The target was a putative quinol monooxygenase from Pseudomonas, possibly just one domain of it. The site combined a stretch of β-strand with neighbouring helices, offering backbone hydrogen bonds, hydrophobic side chains and several acidic residues.

Target sequence: MAIECVNTIEIQLPACRSDVFAEYAQAHVLRLQRSPGCLDYVLARSSQVEHRWWLNGYWQSKALMESSFDGEAMAELLDDLIQNGATLSFGSFAPMAKAHGR

Starting 85-residue minibinder: DEEEVEEFFELFPGVMRLVPYGSGFRLALLALRRYFIRRAADQGSEELERRVEEIFEAAKEALEQRDSDEEAAFEVFLEVVEELQ

The predicted pose of the binder on its target:
Amino acid sequence: MAIECVNTIEIQLPACRSDVFAEYAQAHVLRLQRSPGCLDYVLARSSQVEHRWWLNGYWQSKALMESSFDGEAMAELLDDLIQNGATLSFGSFAPMAKAHGR
Amino acid sequence: DEEEVEEFFELFPGVMRLVPYGSGFRLALLALRRYFIRRAADQGSEELERRVEEIFEAAKEALEQRDSDEEAAFEVFLEVVEELQ
Repeated sequence: MAIECVNTIEIQLPACRSDVFAEYAQAHVLRLQRSPGCLDYVLARSSQVEHRWWLNGYWQSKALMESSFDGEAMAELLDDLIQNGATLSFGSFAPMAKAHGR
Repeated sequence: DEEEVEEFFELFPGVMRLVPYGSGFRLALLALRRYFIRRAADQGSEELERRVEEIFEAAKEALEQRDSDEEAAFEVFLEVVEELQ
């Protein structure tokens, strides 16, 4: 299945919370990966900025991506991040996928 | 024009730094709603919770009526921030 859209969540955590986040974030990633239309969800740590993380979701369609925003998996992630004092940035993109379009 | 728009987005730093483009405005509003609902519950104020919910419900309806152009979404987001203080 081709990737039709991508959402990003940039996460900046206080230093005292960042190591704890790495431990529990995988459970959130697994739940997000189960969302209908999700091709993958990847957690990555920034190599440029300490205590900064990226969550990137790759989706079959924009509609399914946006439906996931209202889902329980997203709500639980956001609640945990807010409770831990995270600074969050949100984006979405259509990939430049012409290279593999045939 | 684009520099002014980017500087305008940076006028509202806070607990959440928001980079709203495309569907990012939708997720940012949902996160902001959860942030303020949590704060109202921590204060033990059911009245404040209702006001927050009313503000975000009105924002959701306004977004649905204005199509998904980025300028309209930014104006709705700004109105929400102003109402929440």

All structures and effects on binding here were computed, not measured. In the starting design, the first baseline, binder Arg17 hydrogen-bonded to the target strand at Leu88 and Ser89. Binder helix 3 laid Leu27, Ala28, Leu30 and Ala31 against a patch that included target Phe69, Leu78 and Phe90.

Trial 1 changed glycine 14 to serine and valine 19 to asparagine. What the pair did, basically, was boost predicted binding. Both new side chains only grazed the target, but the binder shifted: its Val15 gained packing on target Ile82 and a backbone hydrogen bond to Leu88, while its Leu18 left target Phe90. Neither substitution could be credited alone, and both entered the baseline.

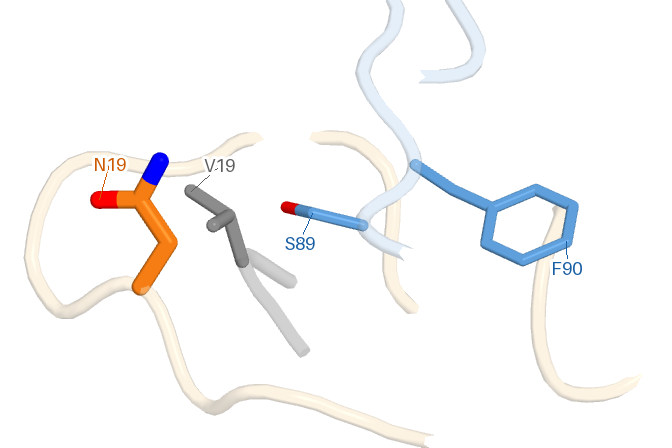
Valine 19 to asparagine beside target Ser89 and Phe90, with the old side chain gray, the new one orange and target residues blue. Here and below, any dashes link polar atoms that lie close in one sampled model; some don't hold up in repeat predictions, and the text doesn't count them.

Trial 2 changed leucine 27 to tryptophan. Relative to the baseline, it was predicted to bind far worse. The leucine had nestled against target Met65, Glu66, Phe69 and Ser92, whereas the variant could not be placed reliably. The large indole ring probably did not fit.

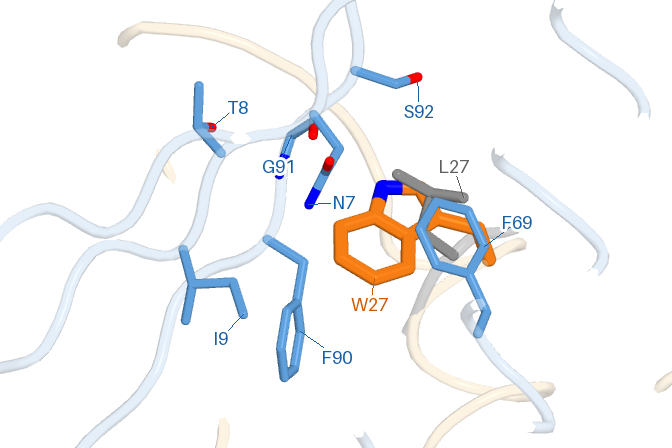
Leucine 27 to tryptophan near target Ile9, Phe69 and Phe90.

Trial 3 combined leucine 27 to phenylalanine with tyrosine 35 to arginine, and predicted binding fell sharply. No dependable binding arrangement emerged. The pair put another rigid ring at position 27 and removed the tyrosine that had rested on target Leu78, Asp79 and Ile82. Either could have been responsible.

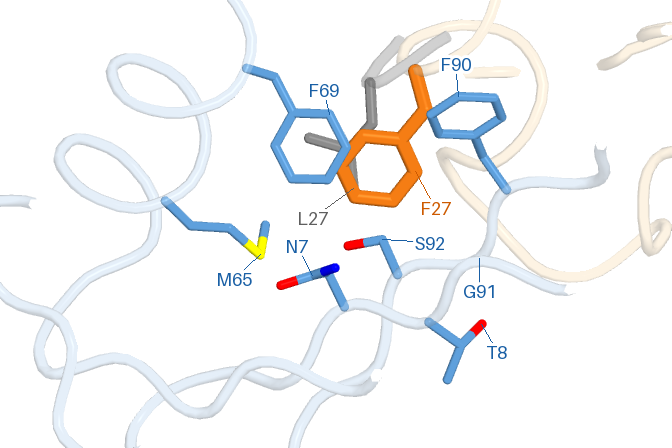
Leucine 27 to phenylalanine, overlaid on the earlier pose, near target Met65, Phe69 and Phe90.

In trial 4, what tyrosine 35 to alanine and arginine 38 to aspartate did was reduce predicted binding. Alanine barely reached target Leu78, and aspartate gave up the arginine's salt bridge to target Glu72. Lost packing and a negative charge beside an acidic helix were both plausible causes.

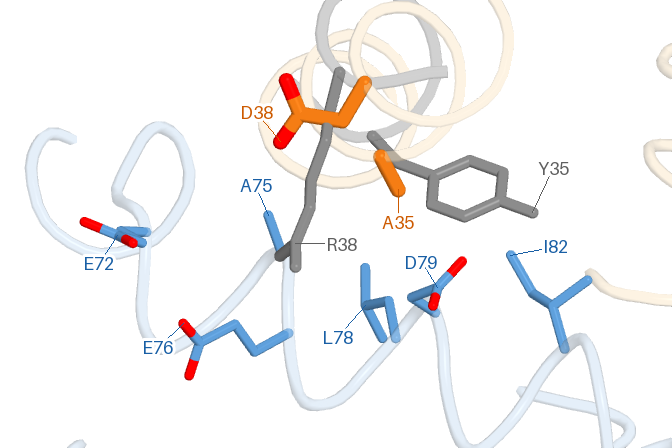
Tyrosine 35 to alanine and arginine 38 to aspartate near target Glu72, Glu76, Leu78 and Ile82.

Trial 5, arginine 33 to methionine, was expected to bind worse than the baseline. The arginine in helix 3 had formed a salt bridge with target Asp70, which the uncharged methionine merely brushed. Binder Tyr35 also lost its packing on target Leu78. The charge pair seemed useful in this pose.

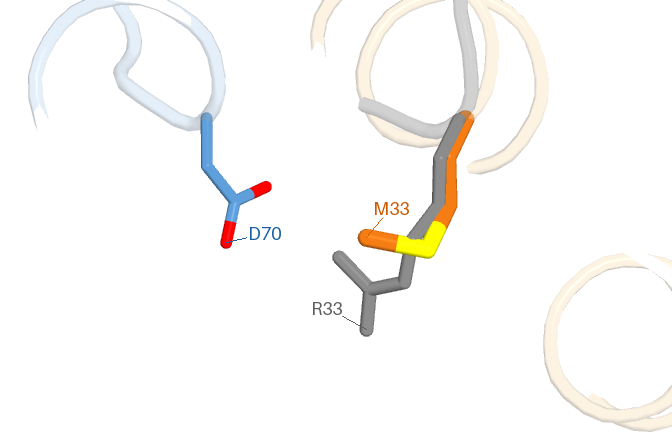
Arginine 33 to methionine beside target Asp70.

Trial 6 took glycine 24 to threonine, and predicted binding went down. This loop residue had only skimmed the target strand, and threonine added packing on Phe90 and Gly91 and a backbone bond to Phe90. However, binder Ser23 lost its bond to target Ser92, and binder Arg34 its salt bridge to target Asp70. The local gains apparently cost more elsewhere.

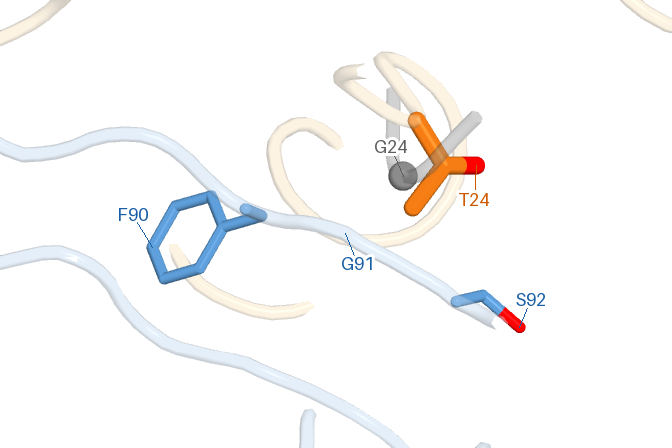
Glycine 24 to threonine against target Phe90, Gly91 and Ser92.

What serine 23 to isoleucine and arginine 33 to lysine did in trial 7 was weaken modelled binding, leaving the pose uncertain. Isoleucine could not replace the serine's hydrogen bond to the backbone of target Ser92, and it added bulk to the loop. Lysine kept the charge that had paired with target Asp70, but its effect could not be separated.

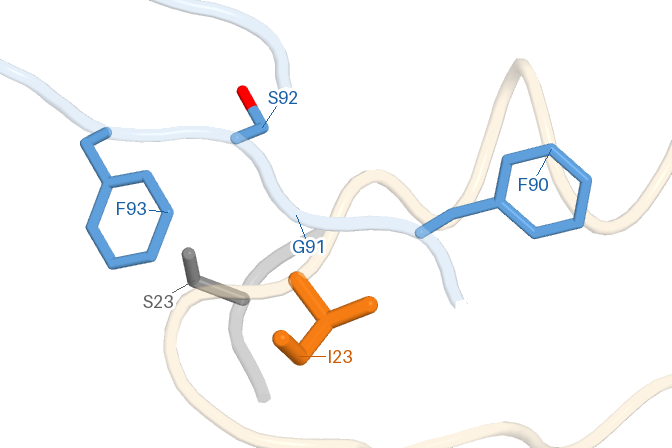
Serine 23 to isoleucine near target Gly91, Ser92 and Phe93.

Trial 8 paired arginine 26 to methionine with tyrosine 35 to arginine, and was predicted to bind far worse than the baseline. The complex could not be modelled with confidence. Methionine could not sustain the salt bridge to target Glu66, and the tyrosine ring was again gone from target Leu78 and Ile82. Arg35 had now appeared in two large losses, though never alone.

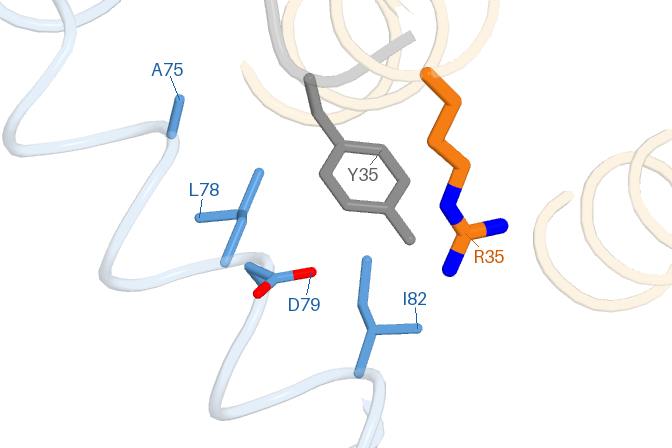
Tyrosine 35 to arginine, overlaid on the earlier pose, near target Leu78, Asp79 and Ile82.

With leucine 11 to glycine and leucine 27 to glutamine in trial 9, predicted binding dropped. Position 11, in helix 1, had no lasting target contact either way, although glycine can loosen a helix. Gln27 kept only target Phe69 of the leucine's partners, suggesting that a polar amide suited this spot poorly.

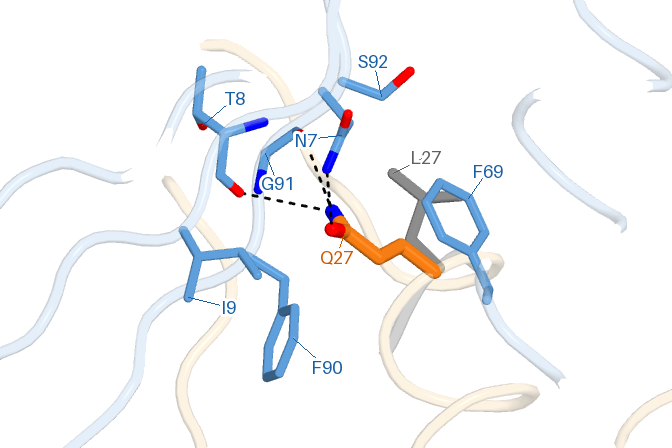
Leucine 27 to glutamine near target Ile9, Phe69 and Phe90.

Trial 10 changed valine 15 to leucine and arginine 34 to tyrosine. What they did was cut predicted binding severely, with no trustworthy pose left. The valine had sat against target Ile82, while the arginine had held target Asp70 by a salt bridge and a hydrogen bond to its backbone. Losing that charge may have mattered, as may the larger side chain at position 15.

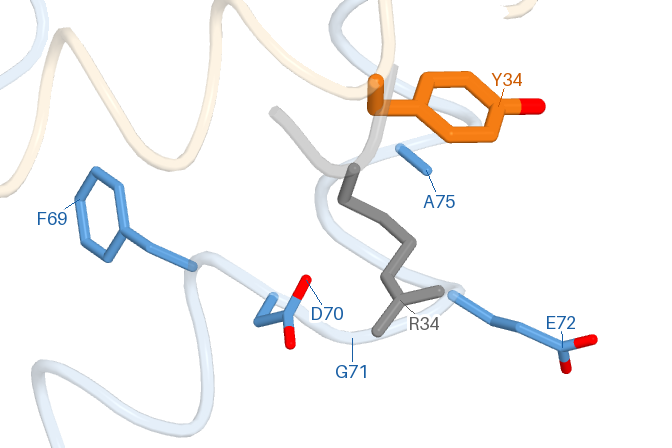
Arginine 34 to tyrosine near target Phe69, Asp70 and Glu72.

Relative to the baseline, alanine 28 to arginine in trial 11 was expected to bind far worse. The alanine's methyl group had lain directly on target Phe90, and the variant found no convincing placement. There was probably no room for a long, charged side chain.

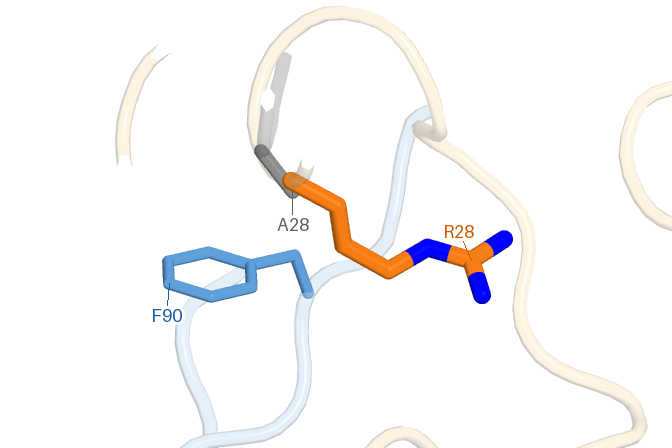
Alanine 28 to arginine against target Phe90.

Trial 12 changed leucine 11 to arginine and serine 23 to glycine, and predicted binding went up. Position 11 still made no regular contact. Glycine gave up the serine's bond to target Ser92, but the pose shifted: binder Gly22 bonded to that residue backbone to backbone, and binder Leu27 reached target Ile9. A more flexible loop may have settled better along the strand, though the glycine was not tested alone. Both substitutions were kept.

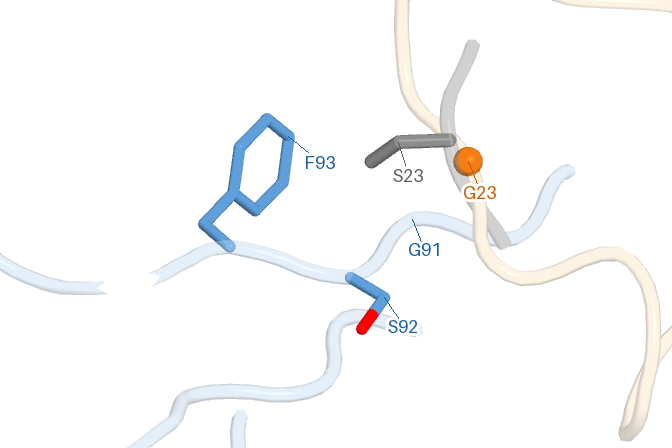
Serine 23 to glycine near target Gly91, Ser92 and Phe93.

What leucine 30 to alanine did in trial 13 was improve predicted binding. The leucine had pressed on target Phe69, which alanine scarcely touched, and binder Ser14 lost a hydrogen bond to target Thr87. These contacts did not explain the gain, though less bulk may have let helix 3 sit more comfortably. Ala30 joined the baseline.

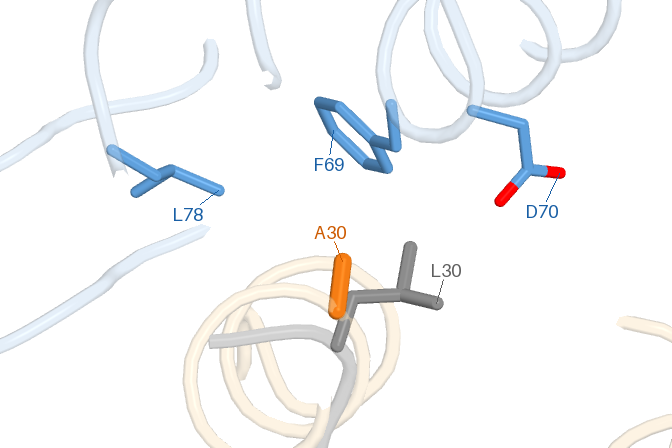
Leucine 30 to alanine near target Phe69 and Leu78.

Trial 14, methionine 16 to glutamine with arginine 38 to glutamine, was predicted to bind better than the baseline. Position 16 lost its packing on target Phe90. Position 38, by then resting on target Gln83, instead hydrogen-bonded to Asp79 and packed on Ile82. Binder Arg17 left target Glu10 and the like-charged Arg52, and bonded to the backbone of target Ile82 and Ala86. These new bonds may together have explained the gain, and both substitutions were carried forward.

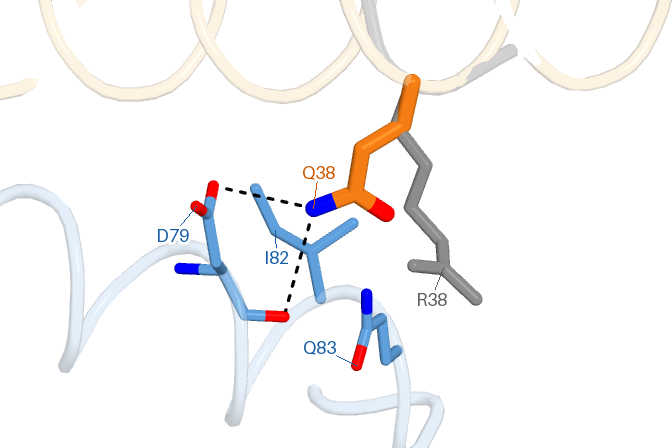
Arginine 38 to glutamine near target Asp79, Ile82 and Gln83.

Trial 15 changed glycine 22 to histidine and glycine 23 to arginine, and predicted binding fell steeply. Both glycines had made backbone bonds to target Phe90, and Gly22 also to Ser92. The histidine instead leaned on target Phe93, the arginine hardly touched Ser92, and binder Arg17 lost its new bonds. The added bulk probably pushed the loop off the strand.

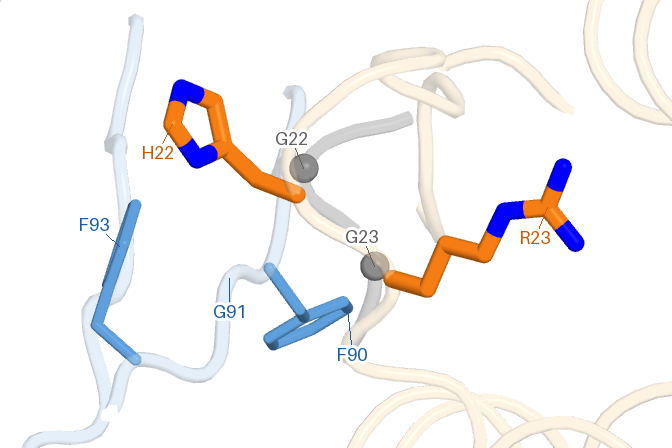
Glycine 22 to histidine and glycine 23 to arginine near target Phe90, Gly91 and Phe93.

In trial 16, what arginine 17 to leucine and glutamate 70 to tryptophan did was greatly reduce predicted binding. Neither new residue stayed in contact. Gone were the arginine's bonds to target Ile82, Ala86 and Leu88, and the salt bridge from binder helix 5 to target Lys62. Binder Asn19 also lost bonds to target Leu88 and Ser89, so the damage seemed to spread along the strand.

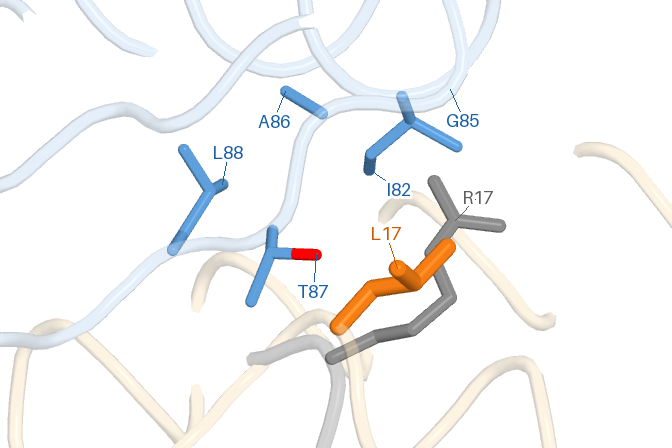
Arginine 17 to leucine near target Ile82, Ala86 and Leu88.

The best design was the one from trial 14, carrying Arg11, Ser14, Gln16, Asn19, Gly23, Ala30 and Gln38. It was predicted to bind far better than the start, with a confidently modelled interface.

Final sequence: DEEEVEEFFERFPSVQRLNPYGGGFRLALAALRRYFIQRAADQGSEELERRVEEIFEAAKEALEQRDSDEEAAFEVFLEVVEELQ

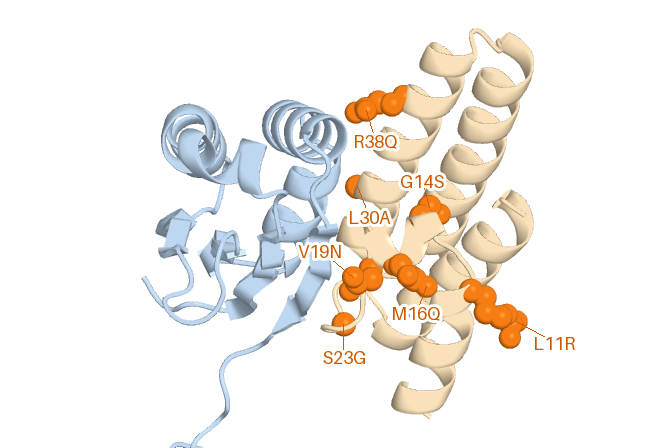
The final complex, with the target pale blue, the binder pale orange and side chains that differ from the start as orange spheres.

The predictions favored a binder that followed the target strand from Leu88 to Ser92 with backbone hydrogen bonds, supplied by Arg17, Asn19 and glycines 22 to 24. On the target's hydrophobic patch around Phe69, Leu78 and Phe90, they favored leucine at binder position 27 and small alanines at 28 and 30, with Ala31 alongside and Tyr35 covering target Ile82. Around that core, the best design matched binder Arg26 to target Glu66, binder Arg34 and Gln38 to target Asp79, and binder Glu70 to target Lys62. The predictions argued against bulk in the glycine loop or at position 28, and against aromatic or polar replacements for Leu27. Less certainly, since the substitutions came in pairs, they argued against giving up Arg17, Tyr35 or those charge partners.